User: The target is a bacterial DNA methyltransferase: MQPFTQRVISVIRSIPPGRVMSYGQVAAAAGSPRAARQVVRILHSSSEKHGLPWHRVVNKLGEVAIQEEEGRYTQRVLLEGEGVEFGLGGRIDLEEYAHIPELESEPEPDEVDTDPDDIL

The starting binder is a nanobody, numbered sequentially along its chain: QVQLVEYGGGSVQAGGYLRLSCVASGSSFSFANMGWYRQAPGKERELVASIISDGYTVYADSVKGRFTISRDNAKNTVYLQMNSLKPEDTAVYYCAALSLRGGAKTYWGQGTQVTVSS

Predicted starting complex, target first:
Amino acid sequence: MQPFTQRVISVIRSIPPGRVMSYGQVAAAAGSPRAARQVVRILHSSSEKHGLPWHRVVNKLGEVAIQEEEGRYTQRVLLEGEGVEFGLGGRIDLEEYAHIPELESEPEPDEVDTDPDDIL
Amino acid sequence: QVQLVEYGGGSVQAGGYLRLSCVASGSSFSFANMGWYRQAPGKERELVASIISDGYTVYADSVKGRFTISRDNAKNTVYLQMNSLKPEDTAVYYCAALSLRGGAKTYWGQGTQVTVSS
């Protein structure tokens, strides 16, 4: 497993119930702040295998970003059950609900996909 | 192909109990989420209970304290223990499983009838 992937998994696992992080926040906490799209790919490939609280990761607008309608509904219901409130337009107030993890020493970036995405 | 099959539906008197199970086949990995939905005649399908792969659970307010969801990841099976059943719980109960691999996709079972007589 790539070291960046291990750091992403560790960061996501640390998100407590009732809190969220954006994909970009996870990437930054894992040491590669421009790797938000790689965080999306890791969530899709690793959440089931590693038992991750995938529902606690949202986009930078505080929106659940799953394209499939039933998956978006499931994520929202899971977050609401943990006490997260959704506002107008289905957006979570990240100033209220964002988790700020304790950052590790900044590692050297490994090979990661650094495509920019303004919404992640 | 992923298939979900529900077991354990039936008819009971109010105040009774049932246990549903749902077995997923055609997958070699755990799902990100498994859950139970229900649909009564003329109503929209609603979430009853959901459990994610790390064990966190969510329940509809109408079933909290009466229903318990659990999963056995080694068997790709989810269970719903339904206690203190009410006529309002009468519905077709559907198992659902969410896979995040290859993009998000929800798989559904065919449903099992639960009927609660007063």

Model: Every structure and outcome here comes from prediction rather than measurement.

User: The first trial changes the binder's serine 30 to arginine, tyrosine 56 to isoleucine and valine 58 to isoleucine. What happens?

Model: It ranks better than the start and becomes the current lead. In CDR2, Ile58 keeps valine's contacts with target Leu78 and Gly81 and also reaches Glu82, plausibly through its extra carbon. Binder position 56 moves from target Pro17 to Pro53, while Arg30 in CDR1 only grazes target Glu48 and Lys49. No single replacement can take the credit.

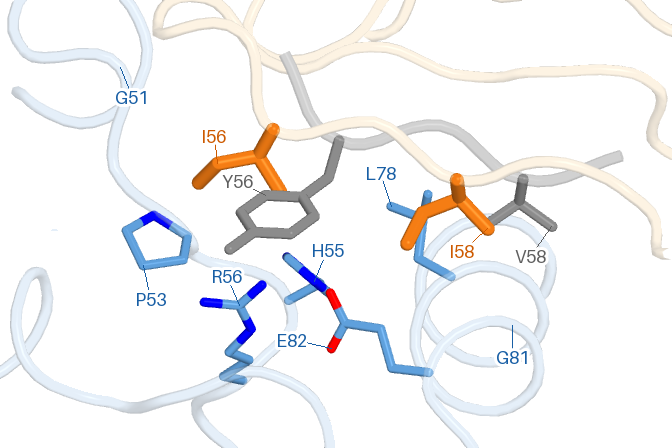
Tyrosine 56 to isoleucine and valine 58 to isoleucine, with old side chains gray, new ones orange, and target residues including Pro53, Leu78 and Glu82 blue. Here and below, any dashes link polar atoms that lie close in one sampled model; the text counts only contacts that most of the models share.

User: What about isoleucine 52 to tryptophan, leucine 100 to histidine and alanine 104 to lysine?

Model: That scores far below the current lead. Binder Ile52 rests against target Trp54 and His55, and Leu100 in CDR3 also meets that tryptophan. Added bulk or polarity may disrupt this packing, but the variant has no reliable pose to inspect.

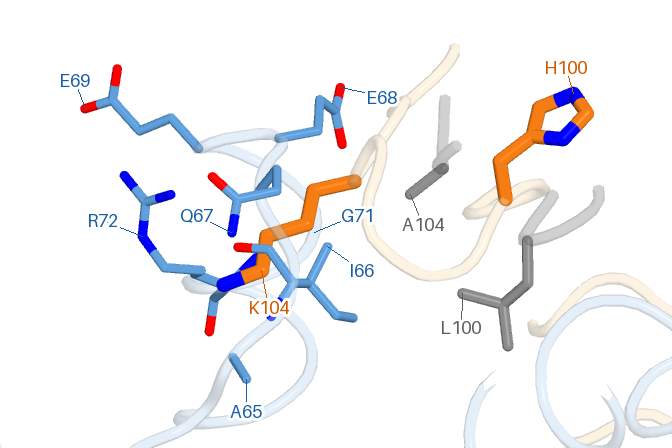
Leucine 100 to histidine and alanine 104 to lysine, overlaid on the earlier pose near target Ile66 and Glu68.

User: And isoleucine 58 to valine, leucine 100 to phenylalanine and alanine 104 to proline?

Model: This ranks worse. Binder Phe100 lies against target His44 and Trp54, and the proline meets target Ile66. However, position 100 loses its backbone hydrogen bonds to target His44 and Glu48, and the shorter Val58 gives up target Leu78. Those losses may outweigh the new packing.

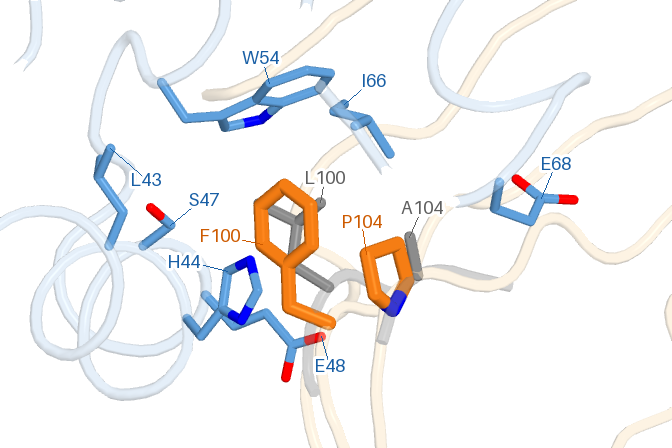
Leucine 100 to phenylalanine and alanine 104 to proline beside target His44, Trp54 and Ile66.

User: How do alanine 32 to proline, asparagine 33 to alanine and isoleucine 56 to tyrosine fare?

Model: They rank far worse, with no dependable pose. In the current lead, the backbone of Ala32 hydrogen-bonds to target Trp54. Proline restricts the backbone and lacks an amide hydrogen, so it could distort CDR1, though either other replacement may contribute.

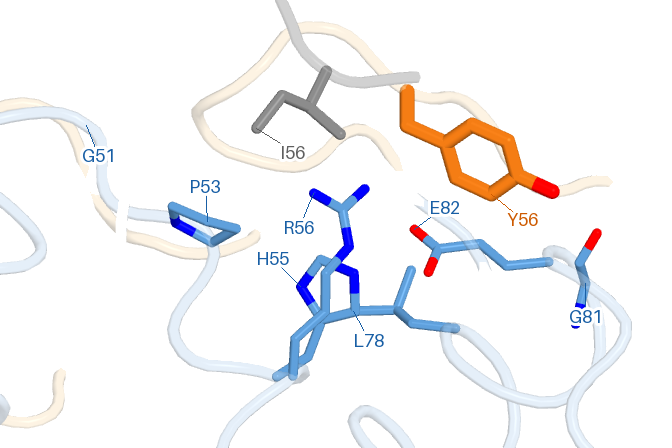
Isoleucine 56 to tyrosine near target Pro53, His55 and Arg56.

User: Next come isoleucine 52 to serine, serine 53 to aspartate and arginine 101 to leucine.

Model: Together they are predicted to weaken binding greatly. Binder Ser52 loses isoleucine's packing against target Trp54 and His55. Target Glu48 also loses a neighboring arginine and gains a nearby aspartate, probably an unfavorable exchange of charge. A new backbone hydrogen bond from binder Leu101 to target His44 does not appear to compensate.

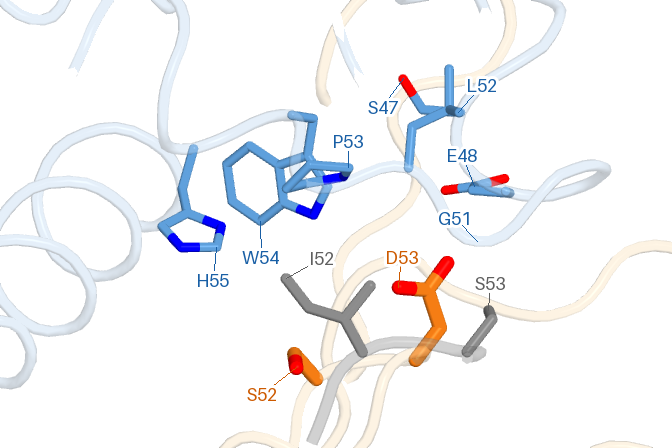
Isoleucine 52 to serine and serine 53 to aspartate near target Glu48, Trp54 and His55.

User: What does asparagine 33 to leucine do alone?

Model: It scores far below the current lead. Binder Asn33 only brushes target Trp54, Thr74 and Leu78, and the variant cannot be placed reliably, so contacts leave the drop unexplained. The site may need a compact polar group.

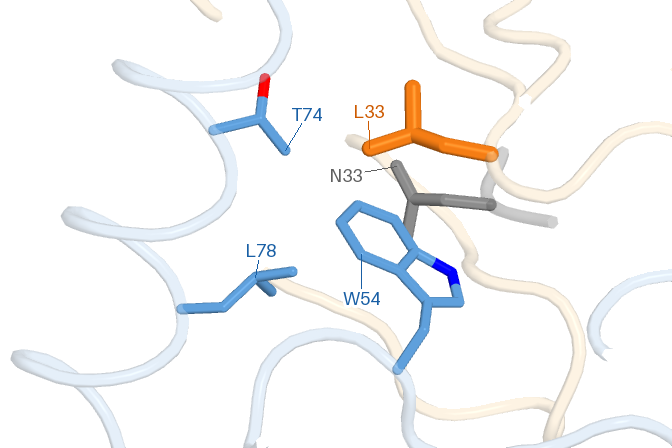
Asparagine 33 to leucine beside target Trp54, Thr74 and Leu78.

User: What about phenylalanine 29 to leucine, isoleucine 58 to valine and leucine 100 to phenylalanine?

Model: This trial ranks far worse and yields no trustworthy pose. It shares two replacements with the third trial, where packing on target Leu78 is lost. Binder Phe29 hardly touches target Glu48, but might support the shape of CDR1.

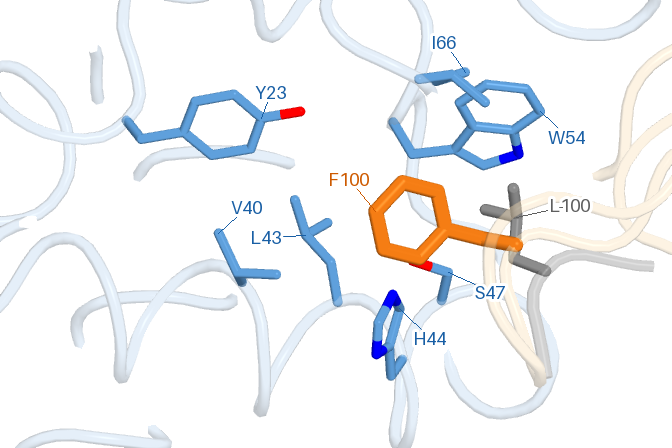
Leucine 100 to phenylalanine among target Tyr23, Val40, His44 and Trp54.

User: And serine 28 to valine, leucine 100 to phenylalanine and arginine 101 to serine?

Model: This scores above the current lead, and all three replacements carry forward. Binder Phe100 packs against target His44, Ser47 and Trp54, where leucine packs only against the tryptophan. The backbones of binder Phe100 and Ser101 both hydrogen-bond to target Glu48, while Val28 makes no lasting contact. Since phenylalanine also appears in two losing trials, its setting seems to matter, perhaps the retained Ile58 or the smaller neighbor at 101.

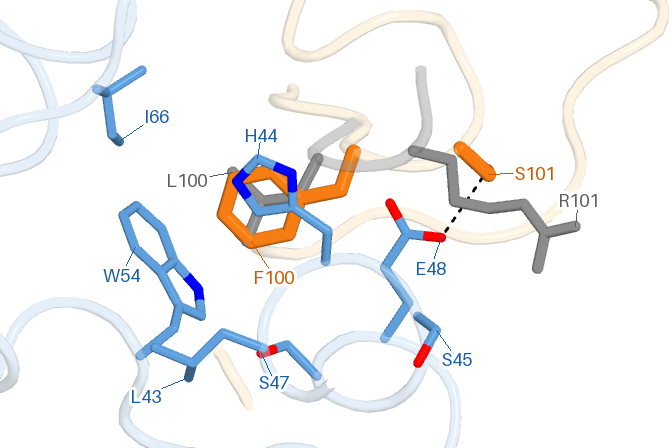
Leucine 100 to phenylalanine and arginine 101 to serine beside target His44, Ser47, Glu48 and Trp54.

User: How about phenylalanine 31 to asparagine, isoleucine 58 to phenylalanine and alanine 104 to methionine?

Model: The variant ranks far worse. The asparagine meets target Glu48 and Gly51, the phenylalanine trades target Glu82 for Val77, and the methionine reaches target Trp54 and Ile66. Binder Ala32 parts from target Trp54, but this mix of gains and losses offers no clear explanation.

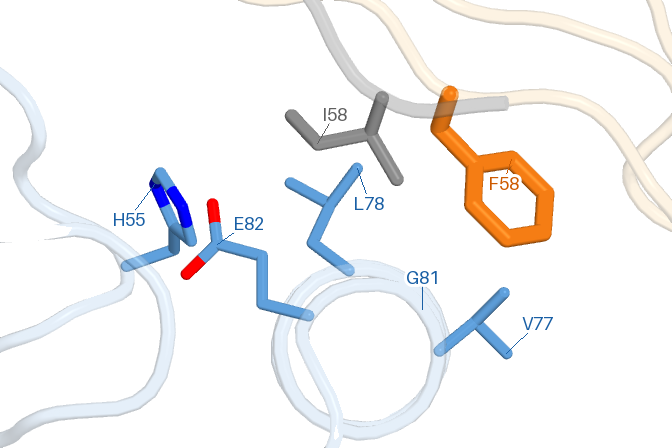
Isoleucine 58 to phenylalanine near target Val77, Leu78 and Gly81.

User: What follows from alanine 32 to isoleucine, isoleucine 56 to asparagine and serine 101 to arginine?

Model: Binding is predicted to weaken sharply. Binder Ile32 adds packing on target Ser47 and Glu48, and position 56 swaps target Pro53 for a hydrogen bond to Glu82. Yet binder Arg101 finds no stable partner, and positions 100 and 101 both lose their backbone hydrogen bonds to target Glu48, which may be the greater cost.

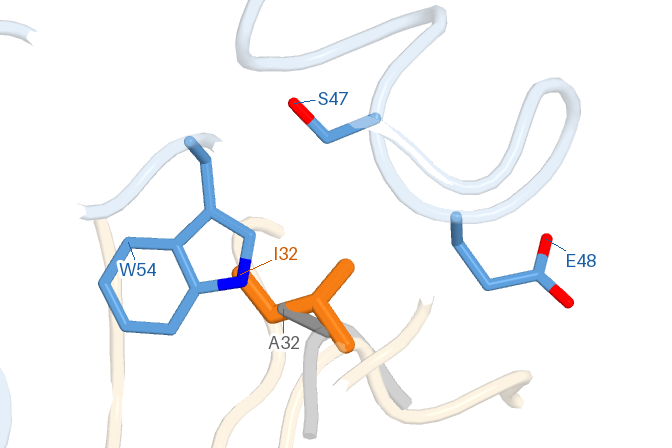
Alanine 32 to isoleucine beside target Ser47, Glu48 and Trp54.

User: And phenylalanine 100 to asparagine by itself?

Model: It falls far below the current lead. The asparagine hydrogen-bonds to the backbone of target Leu43 and still meets Trp54, but loses the contacts with target His44, Ser47 and Glu48 as the pose shifts. A small amide seems a poor substitute for a broad nonpolar ring here.

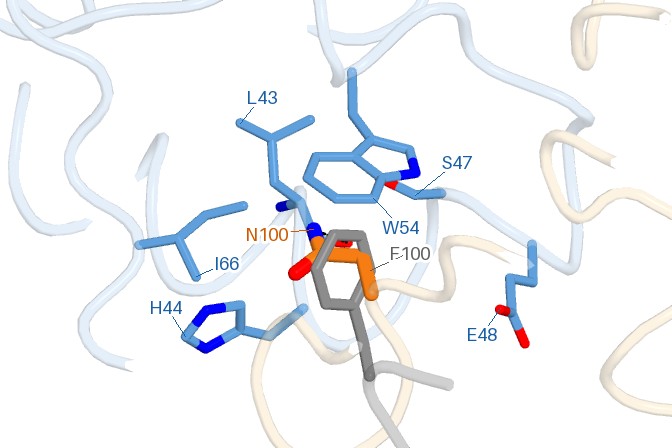
Phenylalanine 100 to asparagine near target Leu43, His44 and Trp54.

User: What about alanine 32 to tryptophan, phenylalanine 100 to isoleucine and serine 101 to tryptophan?

Model: These rank far worse, leaving the pose uncertain. All three original residues contact target Glu48 or Trp54, so two added tryptophans may overcrowd that area.

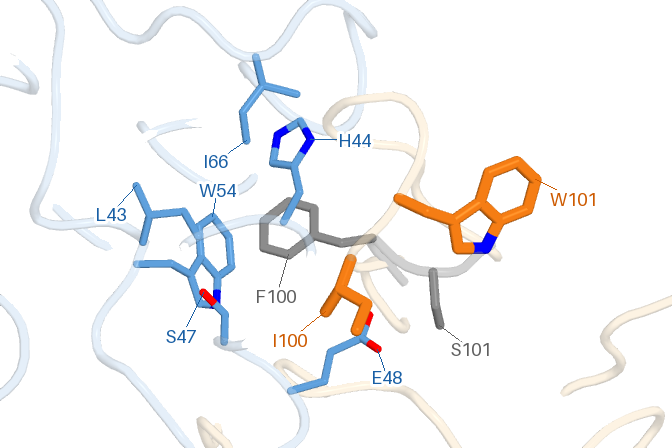
Phenylalanine 100 to isoleucine and serine 101 to tryptophan, overlaid on the earlier pose near target Glu48 and Trp54.

User: Next are asparagine 33 to threonine, isoleucine 56 to asparagine and serine 101 to arginine.

Model: The design scores far below the current lead, and no reliable pose emerges. The original residues contact target Trp54, Pro53 and Glu48, respectively. Each position has changed in earlier losing trials, so the blame cannot be assigned.

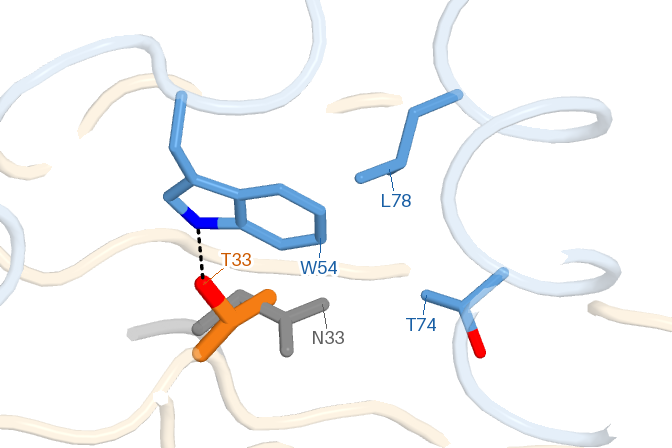
Asparagine 33 to threonine near target Trp54, Thr74 and Leu78.

User: How do isoleucine 56 to arginine, isoleucine 58 to valine and alanine 104 to proline fare?

Model: They rank far worse. In a shifted pose, the new arginine hydrogen-bonds to the backbone of target Arg13 but sits near the target's own Arg56, where like charges probably repel. Binder Val58 loses target Leu78, although Pro104 gains packing on target Trp54, Ala65 and Ile66.

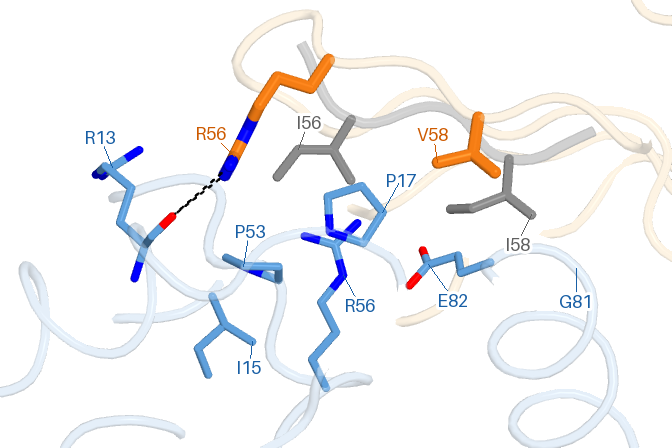
Isoleucine 56 to arginine and isoleucine 58 to valine near target Arg13, Arg56 and Glu82.

User: What does phenylalanine 100 to isoleucine do alone?

Model: It is predicted to weaken binding. Isoleucine keeps the backbone hydrogen bond to target Glu48 and the packing on Trp54, but misses target His44 and Ser47. The drop is smaller than with asparagine, suggesting that nonpolar character helps and the ring's reach helps further.

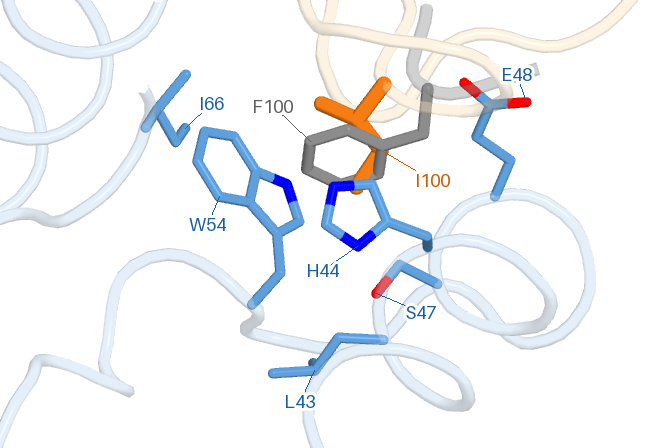
Phenylalanine 100 to isoleucine beside target His44, Glu48 and Trp54.

User: And glycine 103 to histidine?

Model: That ranks far worse. The glycine only skims target Glu68, the histidine has no persistent partner, and binder Thr106 even gains hydrogen bonds to that glutamate. The contacts don't explain the result; perhaps CDR3 needs a backbone shape that glycine adopts easily.

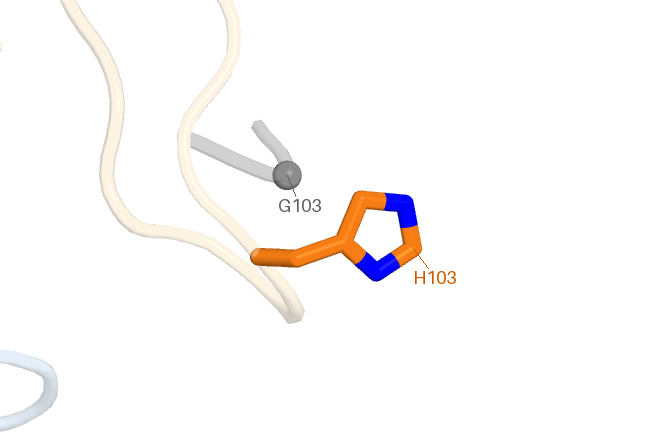
Glycine 103 to histidine, with no target residue close enough to draw.

User: What about alanine 104 to proline by itself?

Model: It is predicted to strengthen binding, and this design becomes the current lead. Where alanine merely grazes target Glu68, proline nestles against target Trp54, Ala65 and Ile66, plausibly adding nonpolar surface while stiffening CDR3. The pose shifts: binder Asn33 gains a hydrogen bond to target His55, and binder Arg30 gains one to the backbone of target Lys49. Binder Ala32 lets go of target Trp54, so that contact appears dispensable. The fourteenth trial differs only by binder Arg56 and Val58, which points to one or both as the liability there.

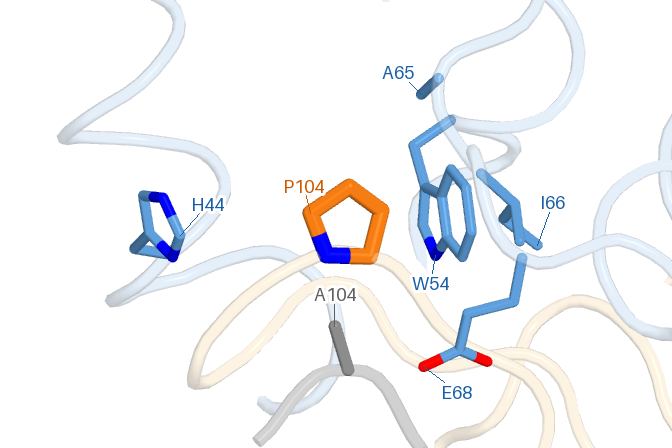
Alanine 104 to proline beside target Trp54, Ala65 and Ile66.

User: And serine 50 to arginine, serine 53 to tyrosine and isoleucine 58 to leucine?

Model: This scores far below the current lead, without a credible pose. Binder Ser53 hydrogen-bonds to the backbone of target Gly51, while binder Ser50 and Ile58 lie by target Leu78. Large residues may not fit in place of the serines, and leucine's effect cannot be separated.

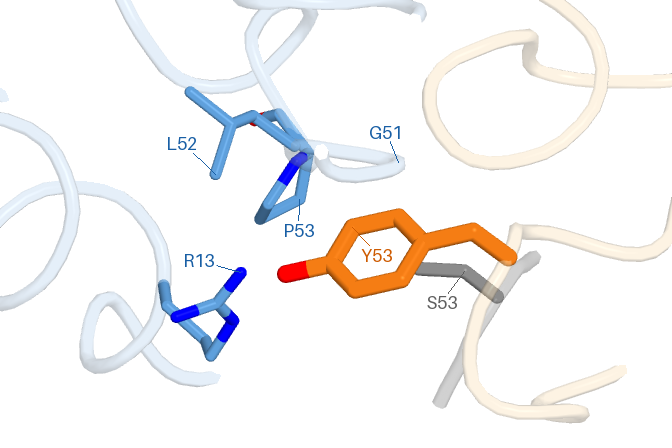
Serine 53 to tyrosine, overlaid on the earlier pose near target Gly51 and Pro53.

User: Which design is best overall?

Model: The one from the seventeenth trial, which ranks far better than the start and has a confidently predicted interface. Its new residues are Val28, Arg30, Ile56, Ile58, Phe100, Ser101 and Pro104: QVQLVEYGGGSVQAGGYLRLSCVASGSVFRFANMGWYRQAPGKERELVASIISDGITIYADSVKGRFTISRDNAKNTVYLQMNSLKPEDTAVYYCAALSFSGGPKTYWGQGTQVTVSS

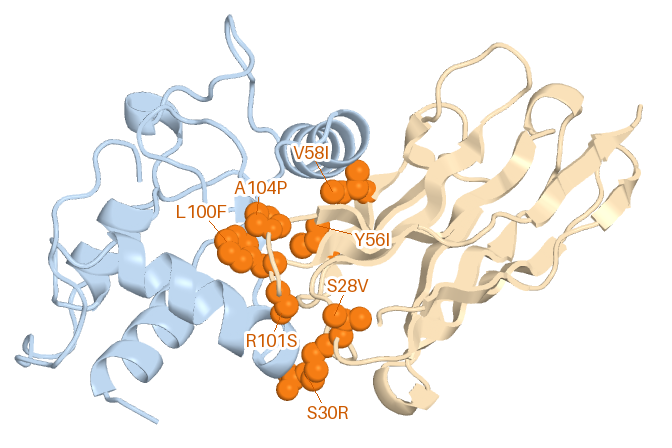
The final complex, with the target pale blue, the binder pale orange and side chains that differ from the start as orange spheres.

User: What does this target want from a binder?

Model: The predictions favor nonpolar CDR3 packing around target Trp54, supplied by binder Leu98, Phe100 and Pro104. Single replacements support proline at 104 and an aromatic ring at 100, which in the final model also reaches target Tyr23, Val40, Leu43 and His44. Alongside, binder Ser99, Ser101 and the backbone of Phe100 hydrogen-bond to target Glu48.

In CDR2, on evidence from combined replacements only, they favor isoleucine at 52, 56 and 58, against target His55, Pro17 and Leu78, respectively. Binder Tyr37 and Leu47 cover the target helix around Tyr73 and Val77, and salt bridges join binder Arg45 to target Glu70 and binder Asp54 to target Arg56, though no trial varies these.

The predictions also favor keeping binder Asn33 and Gly103. They argue against a small polar residue at 100 and, less directly, against positive charge at 56, valine at 58 and added bulk at 32, 50 or 53.